The target is a SUI1 domain-containing protein from Acidobacteriota.

Target sequence: MHARDNSRTVYSTAAGRTCPRCGWPARDCKCSSPAEDAVPARPVAKLRIEKKARGGKAVTVVDGLPRNSAFLRELSQELKRACGTGGSVFETGVEVQGDMRERVRAILLEKGFIVKGG

Starting binder: PSREELERIAREIIYNGWEMPWEELDELLEEYGFSEKYIEKVFDYIPEIFPKYGGAESAEELLSKMSREDYERLLEIIREALENQ

Co-folded model of the target and the binder:
């Protein structure tokens, strides 16, 4: 498997494999499911750093968030814009590349989140 | 490698670096056969360059804003990586 010309919109293969964005089996994928959590007025965010990929590159993870795809996508876009870096969404959170804990905490607090960890 | 091929790979690197977990970019570069030296050059390039274009909302927007100098530098990393496998 070689060229990744369509990596931005990878649908699961015809074999019904896992969703490439969230890692769940395609038939259990939550990315397109309408059964999503309500978003509370003051979401709780669990902030941590992880080391990922070759060379242990830092990733700032915001976890414990409502399982709500529109909410997570919007938050991810805002954090990526503010940090000037890449990042992705997972089922209960978002991540941005780099050790951006200080900046992410400030943004989350401004938005009224209850921030734990770090 | 043709310039067309270099540009295709560059688009994949930009997309994976902006939109996907680091693991996807790592896998992509390994599939293209980049040696460890050049994988590290790409992983160093991204945090150096991407913040200059931090207003972007998508990989496509970032690519459209990227200066010629920054873009050509990425193409050169890719060219060297493919030539030194």
């Amino acid at each position: 498997m070689h060229a990744r010309d369509n990596s931005r919109t990878v649908y699961s293969t015809a074999a019904g494999r896992t969703c490439p964005r969230c890692g769940w089996p395609a038939r259990d994928c939550k990315c397109s499911s309408p059964a999503e959590d309500a978003v509370p007025a003051r979401p709780v965010a669990k902030l941590r750093i992880e080391k990922k990929a070759r060379g242990g590159k830092a990733v700032t993870v915001v976890d414990g968030l409502p399982r709500n795809s529109a909410f997570l996508r919007e938050l991810s876009q805002e954090l990526k814009r503010a940090c000037g870096t890449g990042g992705s969404v997972f089922e209960t959170g978002v991540e941005v590349q780099g050790d951006m804990r200080e900046r992410v905490r400030a943004i989350l607090l401004e938005k009224g989140f209850i921030v734990k960890g770090g | 490698p043709s310039r067309e091929e270099l540009e295709r790979i560059a688009r994949e690197i930009i997309y994976n670096g902006w939109e996907m977990p680091w693991e996807e970019l790592d896998e992509l570069l390994e599939e293209y056969g980049f040696s460890e030296k050049y994988i590290e050059k790409v992983f160093d390039y991204i945090p150096e360059i991407f913040p200059k274009y931090g207003g972007a909302e998508s990989a496509e927007e970032l690519l459209s804003k990227m200066s010629r100098e920054d873009y050509e530098r990425l193409l050169e990393i890719i060219r060297e990586a493919l030539e030194n496998q």

Every structure and outcome here is a computed prediction, and none has been confirmed by experiment.

## Mutant 1

The starting binder has no reliable placement on the target, so no contacts can be assigned to its Y15 (helix 1) or Y32 (helix 2). With Y15→F and Y32→E, is it a weaker or stronger partner?

Prediction: Weaker, it appears. The mutant also lacks a settled position, leaving no contacts to explain the drop. The starting design remains the incumbent, the best so far.

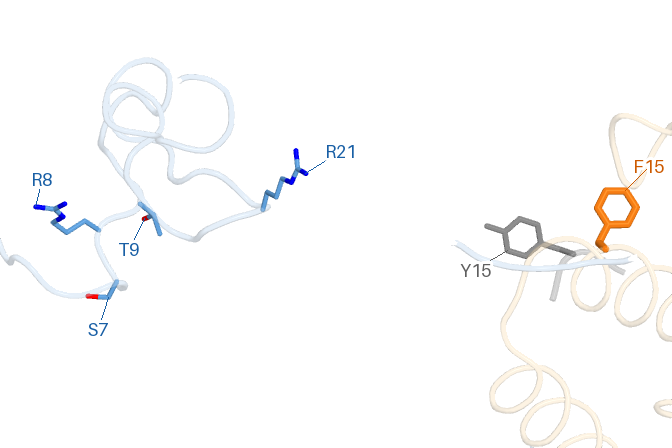
Y15→F near target S7, R8, T9 and R21, with the old side chain gray, the new one orange and target residues blue. Only one of the repeated predictions is pictured each time, with dashes for its possible hydrogen bonds; the text follows the consensus of the predictions, so the two can differ.

## Mutant 2

Binder L25 (helix 2), P47 (helix 3) and E57 (a loop) likewise have no assignable contacts. Would L25→Q, P47→Q and E57→D make binding weaker or stronger?

Prediction: Stronger, most likely, and all three carry forward. The binder now takes a defined position, with its D57 forming a salt bridge to target R81. Neither glutamine makes lasting contact. The charge pair may anchor the loop, though the mutations share the credit.

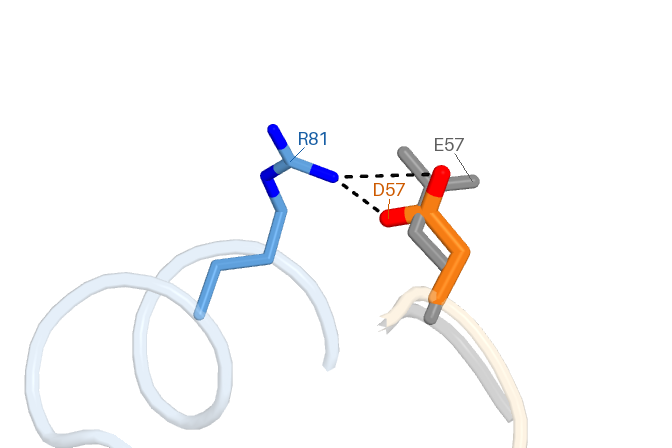
E57→D with target R81.

## Mutant 3

Binder E23 grazes target K52, E31 in the same helix makes no lasting contact, and F50 in helix 3 brushes target G84 and G86. What do E23→D, E31→D and F50→M do to binding?

Prediction: They impair it, and the incumbent stays. The complex becomes uncertain. Shorter acids or the missing aromatic ring could be responsible.

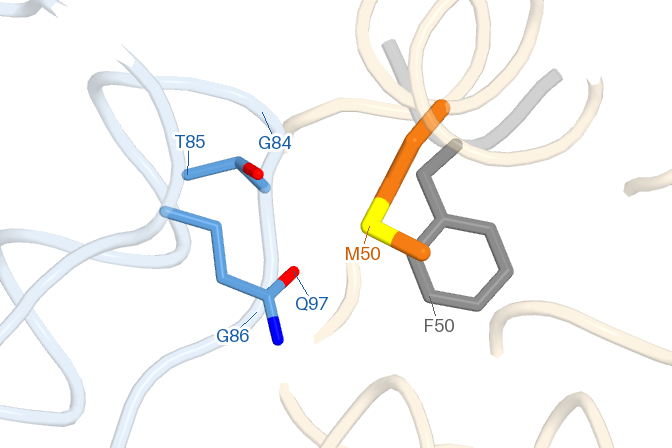
F50→M with target G84, T85, G86 and Q97.

## Mutant 4

Binder W22 in helix 2 rests against target K57 and Q97, while E61 in helix 4 has no regular partner. Are W22→Y and E61→D likely to hurt the interaction?

Prediction: No, they should help, and both are kept. Y22 retains tryptophan's partners and adds target V59, while D61 stays uninvolved. The smaller ring may fit better, although it is not tested separately.

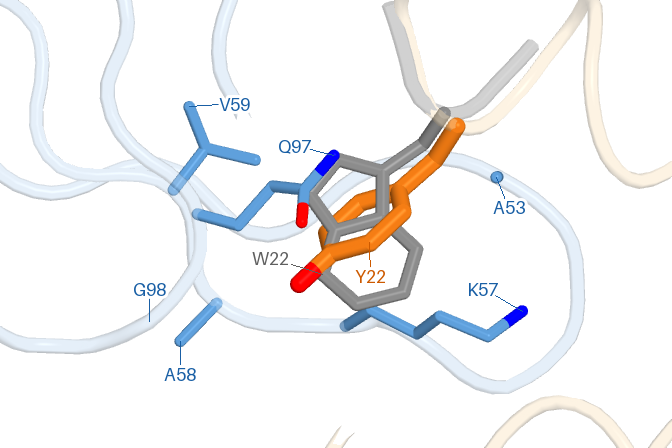
W22→Y with target A53, K57, V59 and Q97.

## Mutant 5

Binder E30 (helix 2) and E36 (helix 3) both lie against target R54 and form salt bridges with it. Binder F43 (helix 3) leans on target K57. With E30→R, E36→Q and F43→Y, does the binder hold on as well?

Prediction: Yes, and even better, making this the incumbent. Both bridges disappear: R30 only grazes R54, though Q36 still lies against it. Y43 stays on K57. Binder Y22 and E23 now engage target K52, and binder D44 pairs with target K57. Binder P21 loses its packing on target S88, and binder D26 its hydrogen bond to R54's backbone. A shift toward the lysines may outweigh these losses.

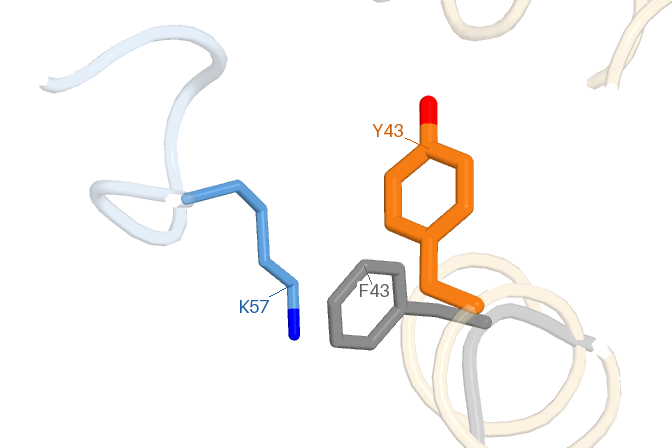
F43→Y with target K57.

## Mutant 6

Binder E23 and D44 form salt bridges with target K52 and K57, respectively, and binder F50 sits against target T85. Is the combination of E23→L, D44→E and F50→Y worth pursuing?

Prediction: No, it binds far worse and is dropped. No dependable placement remains. Leucine cannot pair with a lysine's charge, but the longer acid or added hydroxyl could also contribute.

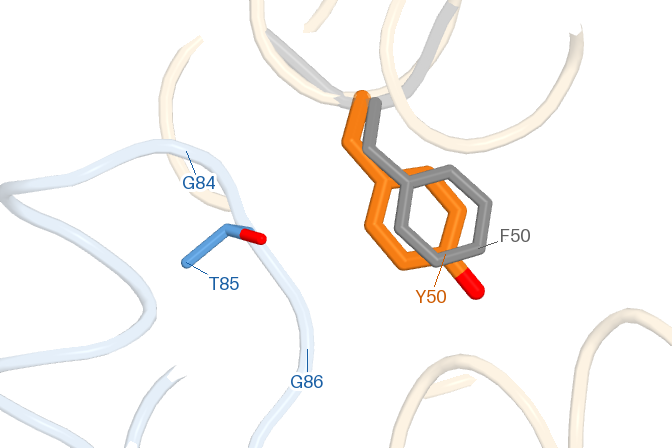
F50→Y, overlaid on the earlier design's pose, with target G84, T85 and G86.

## Mutant 7

Binder L62 in helix 4 makes no persistent target contact. Is the L62→I mutant a weaker or stronger partner?

Prediction: Stronger, it appears, so it becomes the incumbent. I62 also stays off the target, but binder D57 gains a backbone hydrogen bond to target Q77. Altered packing within the binder may reposition that loop.

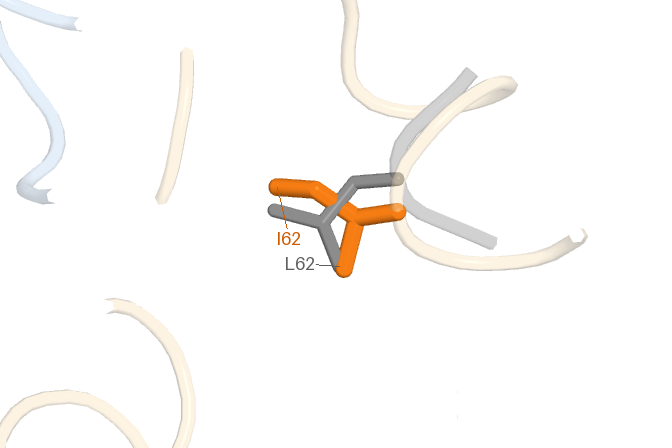
L62→I, with no target residue near enough to draw.

## Mutant 8

Binder E40 in helix 3 just brushes target G55. Would E40→G bind more weakly or more strongly than the incumbent?

Prediction: Much more weakly, most likely, so E40 stays. Glycine makes no lasting contact, and binder Y22 loses target K52. Glycine's flexibility may loosen a helix that presents several interface residues.

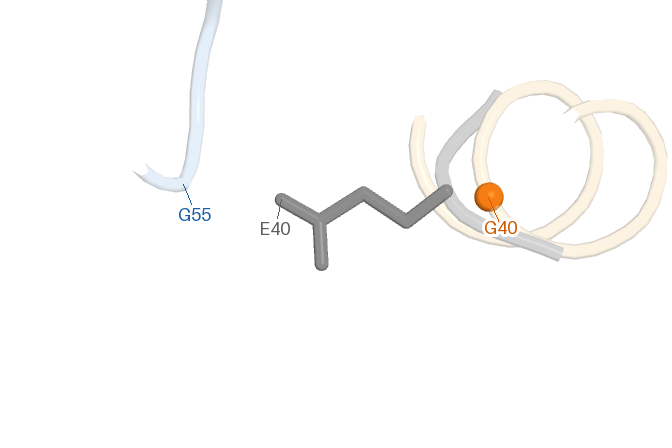
E40→G with target G55.

## Mutant 9

Binder P21, in the loop just before Y22, lightly touches target S88 and E95. What does P21→Q do to binding?

Prediction: It impairs binding greatly and is discarded. Glutamine keeps those light contacts, but binder Y22 loses target A53, and binder D57 its bond to target Q77. Proline's rigidity probably helps position the neighboring tyrosine.

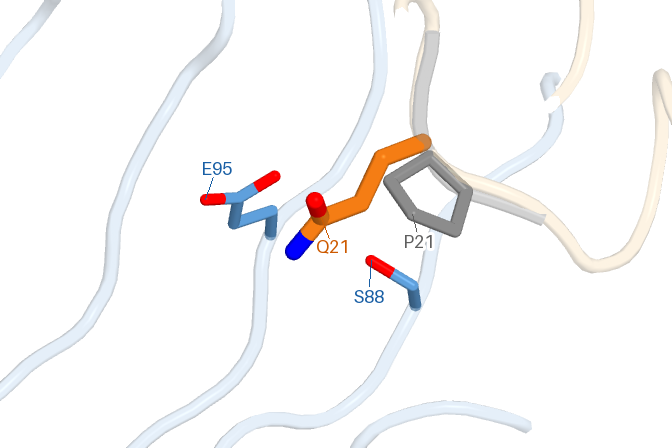
P21→Q with target S88 and E95, the old binder overlaid on the new pose.

## Mutant 10

Binder D44 in helix 3 pairs with the positive charge of target K57. Is D44→R likely to hurt the interaction?

Prediction: Yes, it likely does, and aspartate stays. Arginine finds no stable partner, and binder Y22 loses target A53. Replacing attraction to the lysine with a like charge plausibly explains the decline.

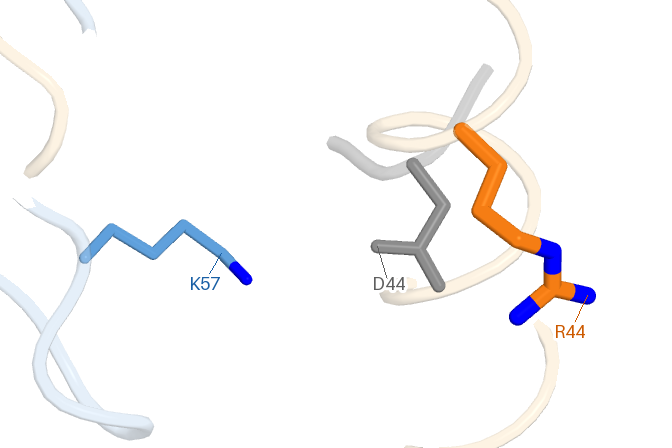
D44→R with target K57.

## Mutant 11

Binder Y22 nestles among target K52, A53, K57, V59 and Q97. Does the Y22→Q mutant hold on as well?

Prediction: No, it holds on far less well, so tyrosine stays. Glutamine keeps only K57. That lysine's salt bridge switches from binder D44 to D26, and binder P21 settles against target S88. A slim, polar side chain apparently cannot replace a ring's broad packing surface.

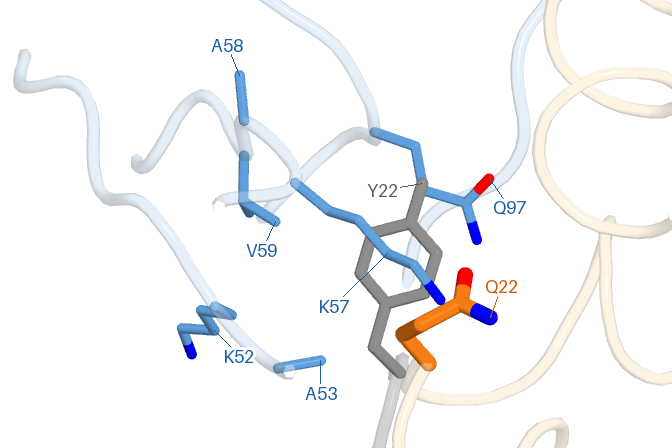
Y22→Q with target K52, A53, K57, V59 and Q97.

## Mutant 12

Binder F50 rests its ring on target T85. Is F50→P worth pursuing for binding?

Prediction: No, it binds far worse and is set aside. The binder no longer has a clear position. Proline removes the ring and may also distort helix 3.

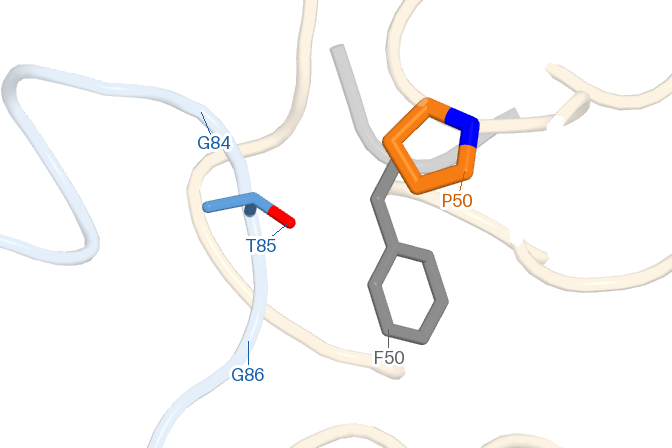
F50→P with target G84, T85 and G86.

## Mutant 13

Binder Y43 lies against target K57, and binder loop residue A56 grazes target R81. Do Y43→W and A56→K make a weaker or stronger partner?

Prediction: Much weaker, it appears, and neither is kept. Both positions retain their contacts, but binder Y22 loses target A53, and binder D57 its bond to target Q77. The bulkier ring or a positive charge beside R81 could be shifting the binder.

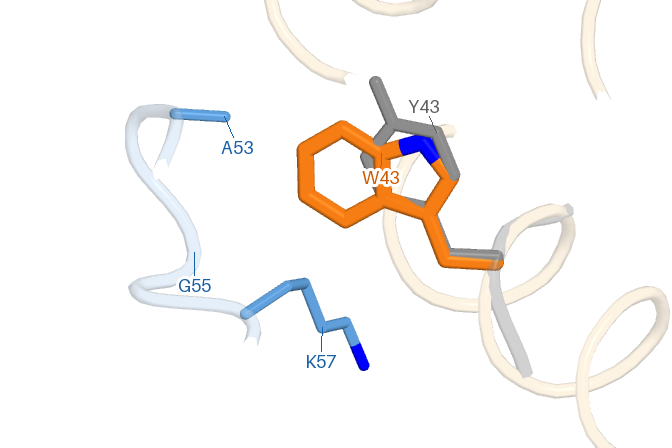
Y43→W with target A53, G55 and K57.

## Mutant 14

Binder I78 in helix 5 has no regular contact with the target. Would I78→V bind more weakly or more strongly than the incumbent?

Prediction: More strongly, most likely, and it carries forward. Valine also stays off the target, so the contacts do not explain the gain.

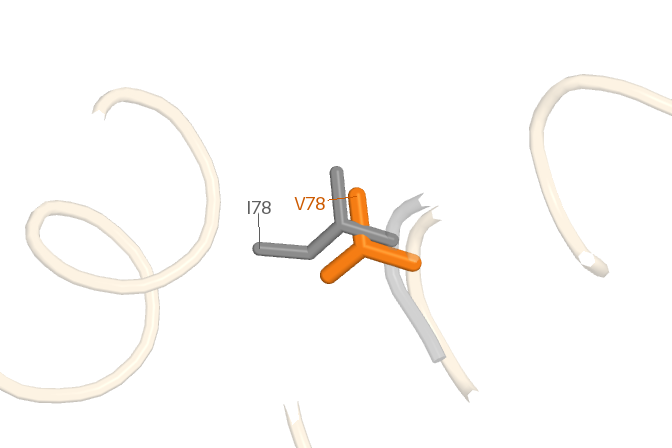
I78→V, with no target residue near enough to draw.

## Mutant 15

Binder Q25 brushes target Q97, binder F50 rests on target T85, and binder D57 pairs with target R81. What do Q25→V, F50→L and D57→R do to binding?

Prediction: They impair it severely, and the incumbent stands. The placement becomes unreliable. Facing R81 with another arginine and removing the ring are both plausible causes, inseparable here.

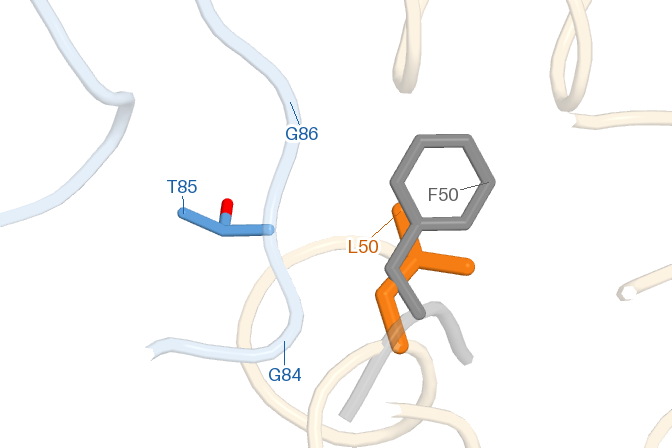
F50→L with target G84, T85 and G86.

## Mutant 16

The incumbent still has F50 against target T85. Is F50→T likely to hurt the interaction?

Prediction: Yes, badly, so phenylalanine stays. Threonine lies against both target G84 and T85, so contact alone is not enough. Phenylalanine's large nonpolar ring may cover this surface better or support the binder's fold.

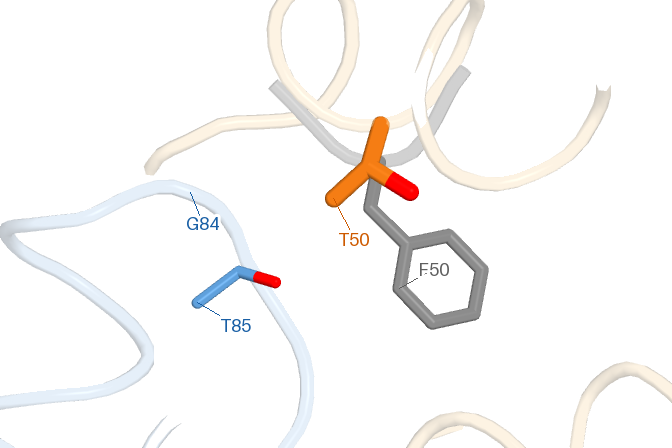
F50→T with target G84 and T85, the old binder overlaid on the new pose.

## Mutant 17

Binder I46 in helix 3 only skims target Q97. Does the I46→Y mutant hold on as well?

Prediction: No, it holds on far less well and is dropped. Tyrosine makes no lasting contact, while binder Y22, D44 and F50 lose target K52, K57 and T85, respectively. The larger side chain probably crowds its surroundings and displaces the interface.

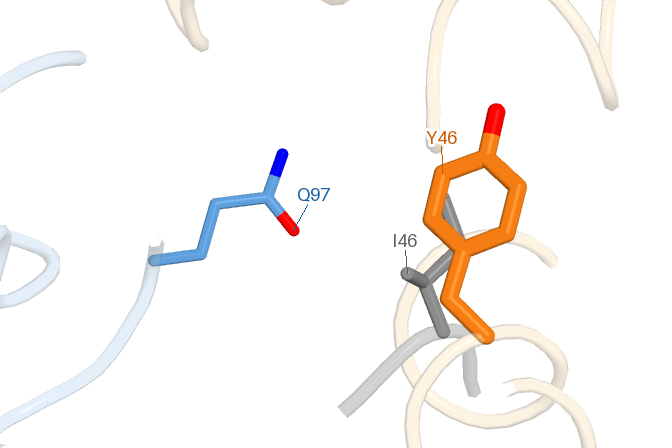
I46→Y with target Q97.

## What this target wants

The best design is mutant 14, predicted to bind far better than the start, with a confidently modelled interface. It carries W22→Y, L25→Q, E30→R, E36→Q, F43→Y, P47→Q, E57→D, E61→D, L62→I and I78→V.

Final binder: PSREELERIAREIIYNGWEMPYEEQDELLREYGFSQKYIEKVYDYIQEIFPKYGGADSAEDILSKMSREDYERLLEIVREALENQ

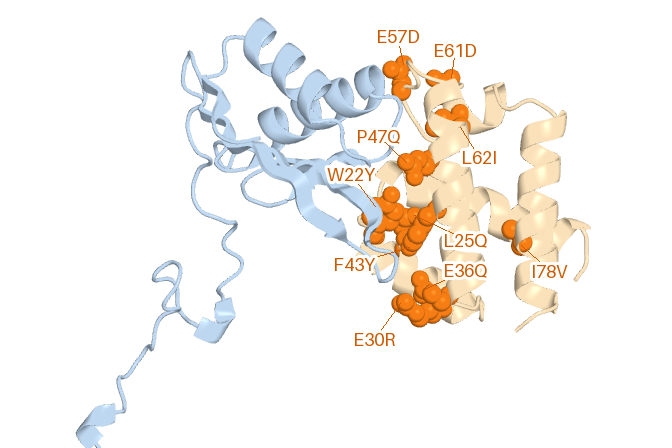
The final complex, with the target pale blue, the binder pale orange and side chains differing from the start as orange spheres.

The predictions favor aromatic side chains at the binder's main packing positions: Y22 among target K52, A53, K57, V59 and Q97, Y43 along target K57, and F50 on target T85. Binder W18, never varied, lies against target K80, T85 and G86. Hydrogen bonds involving the backbone join binder G17 to target Q97, binder W18 to target K80 and G87, and binder G55 to target R81.

They also favor acids facing most of the site's positive charges, with binder E19, E23, D44 and D57 meeting target K80, K52, K57 and R81, respectively. Target R54 is the exception, accepting binder Q36 and even the like-charged R30.

In the binder, the predictions argue against removing the ring at 22 or 50, reversing the charge at 44, adding bulk at 46, placing glycine at 40 or trading P21 for glutamine. Conservative changes away from the interface can help, as I62 and V78 suggest.